Researcher: The target is a putative beta-lactamase-inhibitor-like, PepSY-like domain protein from Elizabethkingia, and the binder is a helical miniprotein of 86 residues. How does the starting design sit?

Target: MKKVFLTVLSVFTLSTAFISCNDGGDIAIETTEVKTTDLPVKAQAFLTAGYGDVQVKEVRKADIGDGKFAYTVELVDGSRIDFDNNGDWTTIDSKVKPVPTAAVPAAITAYIKTNYQPGDVITYINKNQKGYFVKITNNIKLTFDANGNFTNNGW

Starting design: SEEEAKKEFLKKIKGYKKKSDKLVDILDENPGDSDDYYEKFLIHQNEKVIKIMEESEIEDEEVKEELEKIKEDLIKQIEKLRKELQ

Modeller: The structures and binding effects here all come from computer models, not measurements. The binder's first helix lies along the target's Phe5, Val8, Phe12 and Ile27. The following loop hydrogen-bonds to target strand residues, including Tyr124 and Asn126. On the second helix, binder Tyr37, Tyr38 and Phe41 cover a hydrophobic patch formed by target Ile29, Ile64 and Ala70.

Researcher: Are the binder edits Asp35Ser and Ile52Ala, together, harmful or helpful to the complex?

Modeller: Helpful, by prediction, and both are carried forward. Asp35 hydrogen-bonds to target Thr90, Thr91 and Asn126, but sits close to the target's negative Asp82. Serine gives up those bonds and removes the like charge, while binder Gly32 gains a backbone bond to Asn126. Ala52 loses isoleucine's contact with target Val8. Relief of repulsion is a plausible cause, though neither edit is tested alone.

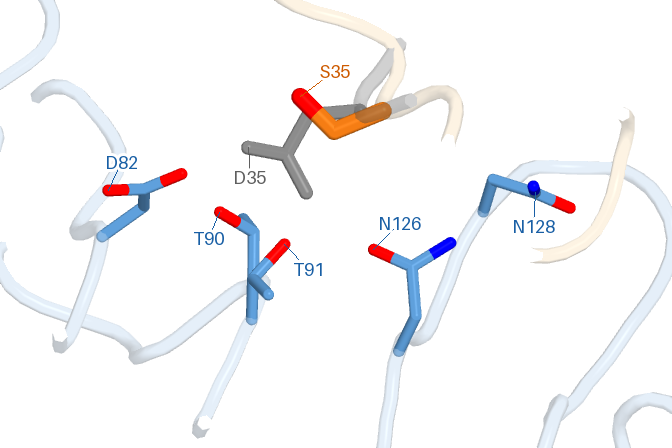
Asp35Ser near target Asp82, Thr90, Thr91 and Asn126, with the old side chain gray, the new one orange and target residues blue. Throughout, dashed lines are the polar contacts of just the one model drawn; the text follows the consensus of the predictions, so the two can differ.

Researcher: What's the verdict on Gly32Phe, Tyr37Phe and Val49Leu?

Modeller: Unfavorable: weaker predicted binding, so none is kept. Phe32 reaches target Phe133 and Trp155 but loses the backbone bond to Asn126, and Leu49 finds target Ile27. Without its hydroxyl, residue 37 cannot bond to target Thr72, and it also leaves Ile64. The binder moves, and its Ser34 loses backbone bonds too. The new hydrophobic contacts apparently don't make up for these losses.

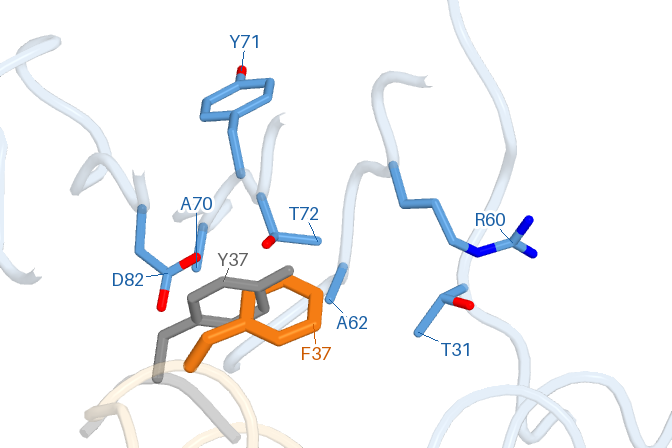
Tyr37Phe among target Ala62, Ala70, Tyr71 and Thr72, with the old binder laid onto the new pose.

Researcher: If Tyr37Trp were the only difference from the best design so far, would binding stay the same?

Modeller: No, it is predicted to increase greatly, and the edit is kept. As the binder resettles, tryptophan retains tyrosine's contacts with target Ile64, Ala70 and Asp82 and adds Ile19, Ile29 and Ala62. It hydrogen-bonds to Asp82 in place of Thr72. The larger ring probably fills this hydrophobic patch better while still offering a donor at its polar edge.

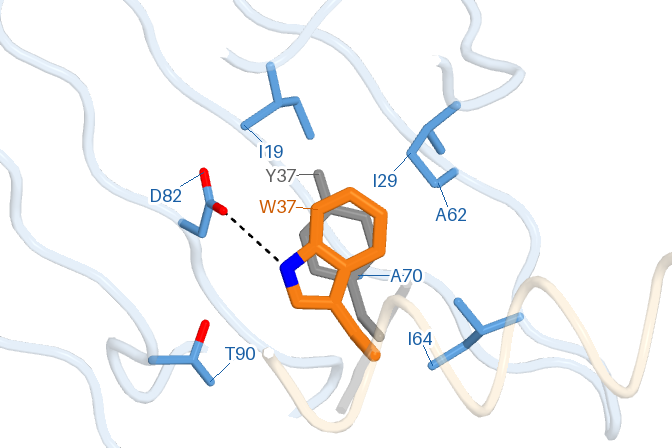
Tyr37Trp among target Ile19, Ile29, Ala62, Ile64, Ala70 and Asp82.

Researcher: How does Leu23Phe alter the interaction?

Modeller: It leaves the modelled interaction about the same, so leucine stays. Phenylalanine extends from target Ile27 to Ile19 and Ile29, but the binder shifts, and its Asn30 and Asp33 lose contacts along target Cys21 to Asp23. Gain and loss may cancel.

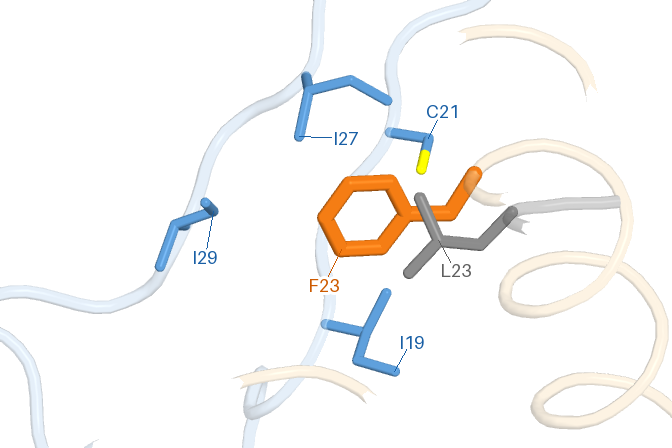
Leu23Phe beside target Ile19, Ile27 and Ile29.

Researcher: What do Leu27Met, Ser35Pro and Leu85Ala do to affinity?

Modeller: They lower predicted affinity sharply and are dropped. Met27 loses a faint contact with target Ile27, and residue 85 loses its backbone bond to target Gln129. Pro35, like serine, only grazes the target, but its ring restricts the backbone and might distort the loop. The binder repositions and its Tyr16 leaves target Phe12. The blame can't be assigned to one edit.

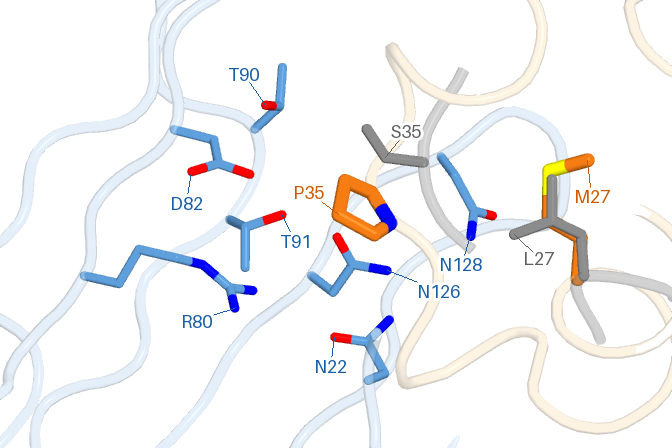
Ser35Pro and Leu27Met, with target Arg80, Asp82, Thr91 and Asn126 among the residues shown.

Researcher: Would Pro31Leu with Gly32Asp help or harm the complex?

Modeller: The prediction is severe harm, so the loop stays as it is. Pro31 rests against target Phe133 and makes a backbone bond to Asn128; leucine does neither. Asp32 takes over those contacts and adds a salt bridge to target Lys130, but glycine's backbone bonds to Tyr124 and Asn126 disappear. The first helix is displaced as well. The loop's original fit seems to be worth more than the salt bridge.

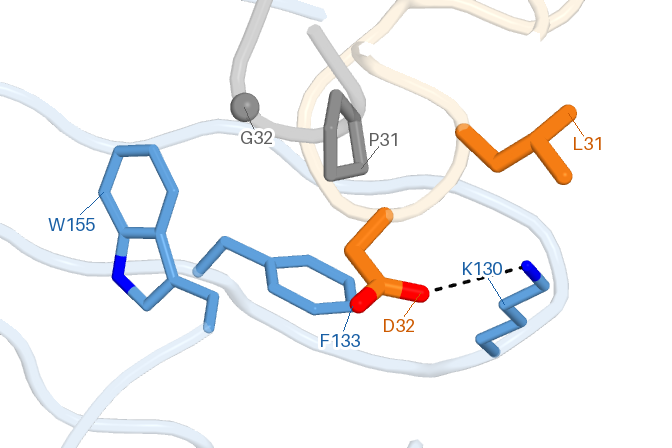
Gly32Asp and Pro31Leu near target Lys130, Phe133 and Trp155, with the old binder laid onto the new pose.

Researcher: And the verdict on Lys19Gln?

Modeller: Unfavorable, with weaker binding expected, so lysine remains. It has no lasting target contact, while glutamine brushes target Asp26 and Ile27. Elsewhere, binder Asp33 loses its hydrogen bonds to target Asn22. Lysine's charge may attract this acidic stretch from a distance, but its direct contacts don't explain the result.

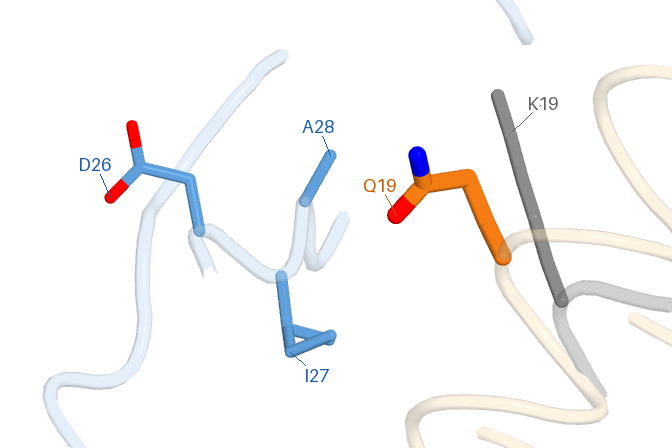
Lys19Gln near target Asp26, Ile27 and Ala28.

Researcher: With Tyr38Phe as the only change, would binding hold?

Modeller: No, it would decrease in the model, so tyrosine stays. Tyr38 lies against target Ile19, Ile27 and Ile29 and hydrogen-bonds to Arg80. Phenylalanine loses all of that and meets target Leu14 in an altered pose. Since only the hydroxyl is removed, its bond probably helps hold the ring in place.

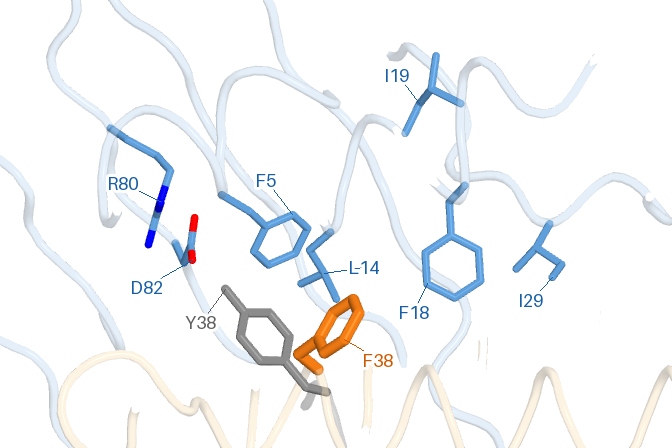
Tyr38Phe with target Leu14, Ile19, Ile29 and Arg80.

Researcher: How do Glu2Arg, Ala52Ile and Glu57Asp change the interaction?

Modeller: The predicted interaction is diminished, and they are set aside. Residue 2 makes no consistent contact either way, and Asp57 just skims target Cys21. Ala52 sits against target Thr7, whereas the restored isoleucine meets Ile27, and the first helix changes partners. Extra bulk at 52 could be responsible, but it isn't isolated here.

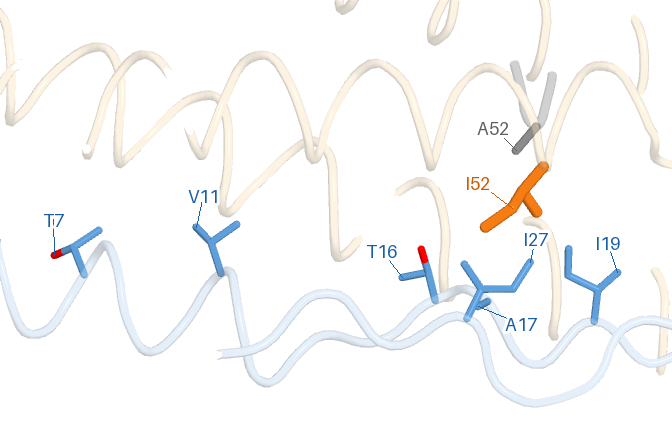
Ala52Ile with target Thr7, Val11, Ile19 and Ile27.

Researcher: What happens to affinity with Ala5Gly, Ile13Leu and Lys40Arg?

Modeller: Computed affinity falls, so these aren't kept. Gly5 loses alanine's contact with target Phe5, and glycine tends to loosen helices. Residue 13 trades a light touch on target Phe12 for Ile19, while Arg40 lies against target Ile64 as lysine does. Binder Phe9, Tyr16 and Leu23 lose their usual partners, suggesting that the first helix is seated less well.

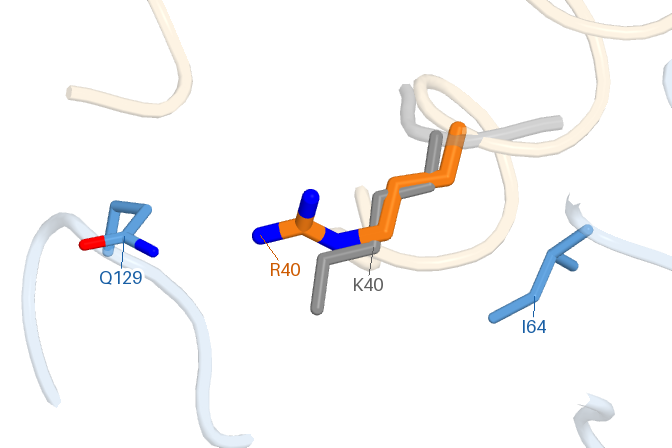
Lys40Arg near target Ile64 and Gln129.

Researcher: Is the combination of Ser35Gln, Asp36Phe and Phe41Met harmful or helpful?

Modeller: Very harmful, the model says, and it is discarded. Gln35 adds hydrogen bonds to target Thr90, Asn126 and Lys127, and Met41 keeps target Ile29 while exchanging Glu30 for Ala62 and Ile64. But Asp36 normally nestles against target Asn128 and Gln129, bonding to the latter. Phenylalanine can't make those side-chain bonds and ends up by Asp84 and Thr90 as the binder moves. Losing that polar anchor is one possible cause.

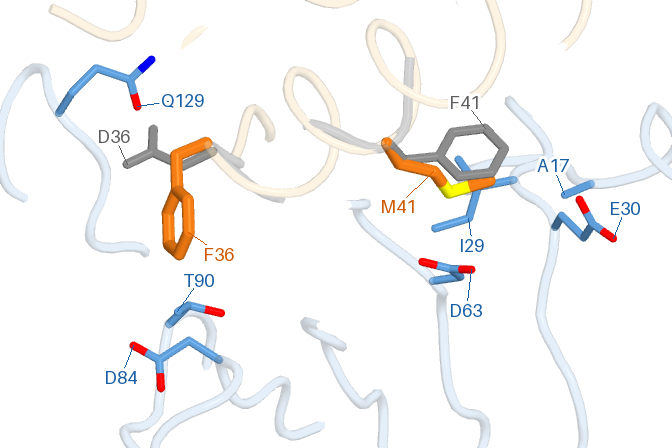
Phe41Met and Asp36Phe with target Ile29, Glu30, Asp84, Thr90 and Gln129.

Researcher: What's the verdict on Leu23Phe, Leu27Ile and Phe41Tyr together?

Modeller: Favorable: stronger predicted binding, making this mutant the best design so far. Phe23 spans target Ile27 and Ile29, while the binder's residue 27 still makes only glancing contact. Tyr41 keeps the ring against target Ile29 and Glu30 and adds a hydrogen bond to the Glu30 backbone. Binder Asp33 and Ser35 also gain bonds to target Tyr124 and Thr91, respectively. Leu23Phe alone is neutral, so the new hydroxyl is an appealing explanation, but the credit belongs to the set.

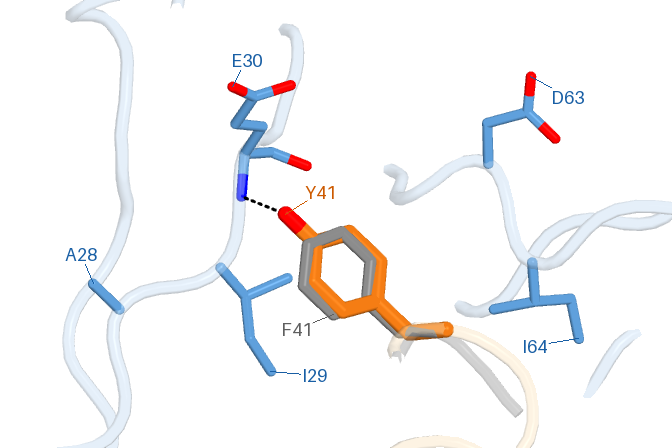
Phe41Tyr beside target Ile29 and Glu30.

Researcher: If Tyr16His were the only difference, would binding remain the same?

Modeller: Yes, roughly, in the prediction, and tyrosine is retained. The smaller, more polar histidine gives up the contact with target Phe12, which suggests that this contact contributes little by itself.

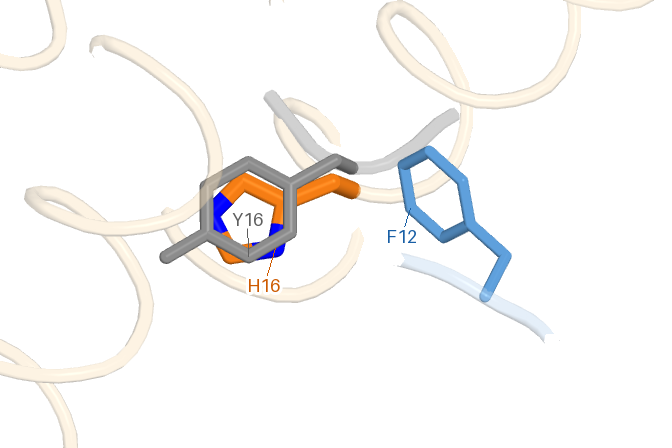
Tyr16His near target Phe12.

Researcher: How do Tyr38Ile, Tyr41Phe and Glu84Ile affect the interaction?

Modeller: It is greatly diminished in the model, so none goes forward. Ile38 loses tyrosine's contacts with target Ile27 and Ile29 and its bond to Arg80. Phe41 loses the bond to target Glu30 and moves from Ile29 to Ala62 as the binder shifts. Residue 84 stays peripheral, brushing target Lys130 instead of Gln129. This fits a need for both tyrosines, though only position 38 has been tested singly.

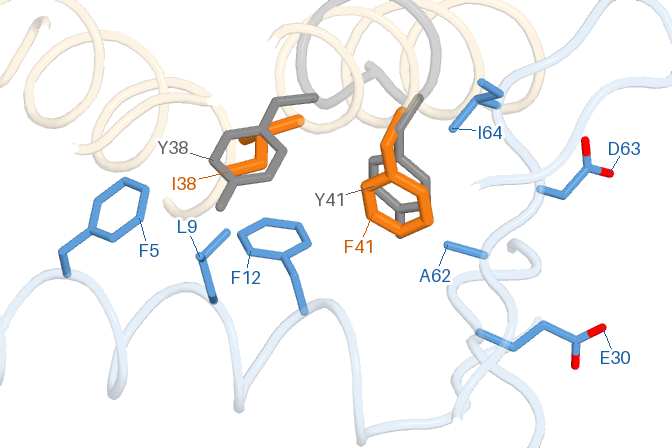
Tyr41Phe and Tyr38Ile, with target Glu30, Ala62 and Ile64 among the residues shown.

Researcher: What does Gly32Ala do to affinity?

Modeller: Nothing meaningful; predicted affinity holds steady, and glycine stays. Alanine preserves the backbone bonds to target Tyr124 and Asn126, and its methyl reaches Phe133 and Trp155. There seems to be room for a small side chain, whereas the mutants containing phenylalanine or aspartate here disturb those bonds.

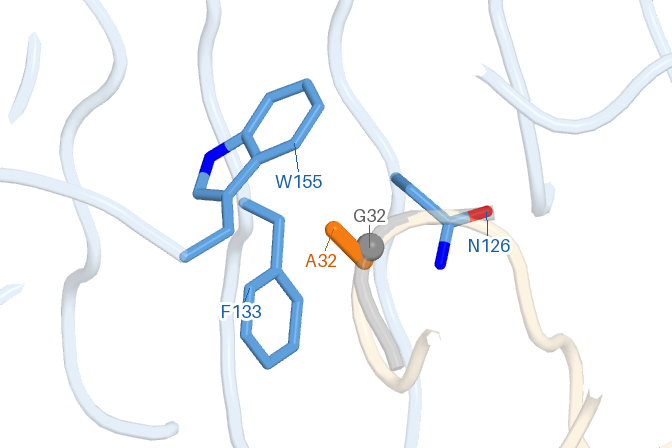
Gly32Ala beside target Asn126, Phe133 and Trp155.

Researcher: Is Ala5Leu harmful or helpful?

Modeller: Neither; it is predicted to be roughly neutral and isn't adopted. Alanine now only grazes target Met1, while leucine reaches Phe5. A hydrophobic contact at this edge of the interface apparently adds little.

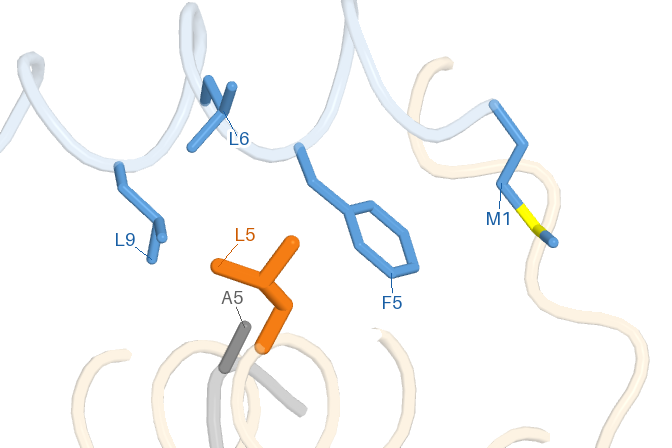
Ala5Leu near target Met1 and Phe5.

Researcher: Which design is best overall?

Modeller: The one carrying Leu23Phe, Leu27Ile, Asp35Ser, Tyr37Trp, Phe41Tyr and Ile52Ala. It is predicted to bind far better than the start, and its interface is modelled with confidence.

Final design: SEEEAKKEFLKKIKGYKKKSDKFVDIIDENPGDSSDWYEKYLIHQNEKVIKAMEESEIEDEEVKEELEKIKEDLIKQIEKLRKELQ

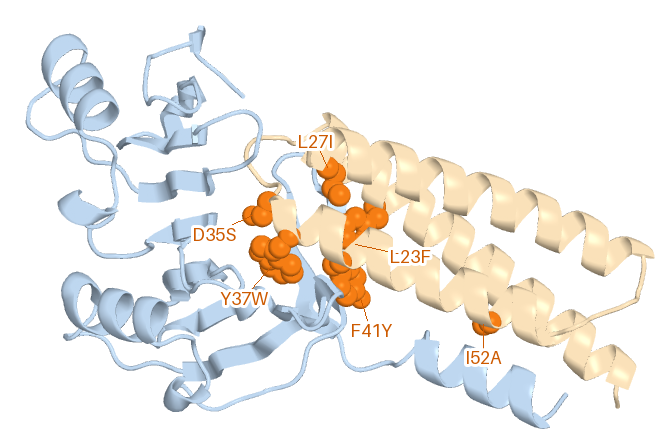
The whole final complex, with the target pale blue, the binder pale orange and side chains that differ from the start as orange spheres.

Researcher: So what does this target want from a binder?

Modeller: The predictions favor aromatic side chains that cover the hydrophobic patch around target Ile29 and can also hydrogen-bond at its rim. The clearest cases are binder Trp37, which bonds to target Thr90 in the final model, and Tyr38, which bonds to Arg80. Tyr41, reaching the target's Glu30 backbone, follows the same pattern on less direct evidence.

They also favor a loop whose backbone bonds to target Tyr124, Asn126 and Asn128: binder Pro31, glycine or alanine at 32, a small uncharged serine at 35, and then Asp36 against target Gln129. On the first helix, leucine or phenylalanine suits position 23, and Lys19 is worth keeping, while positions 5 and 16 tolerate some change. The predictions argue against removing Tyr38's hydroxyl and, more tentatively because those edits come in groups, against bulk at 32 or 36 and a negative charge facing target Asp82.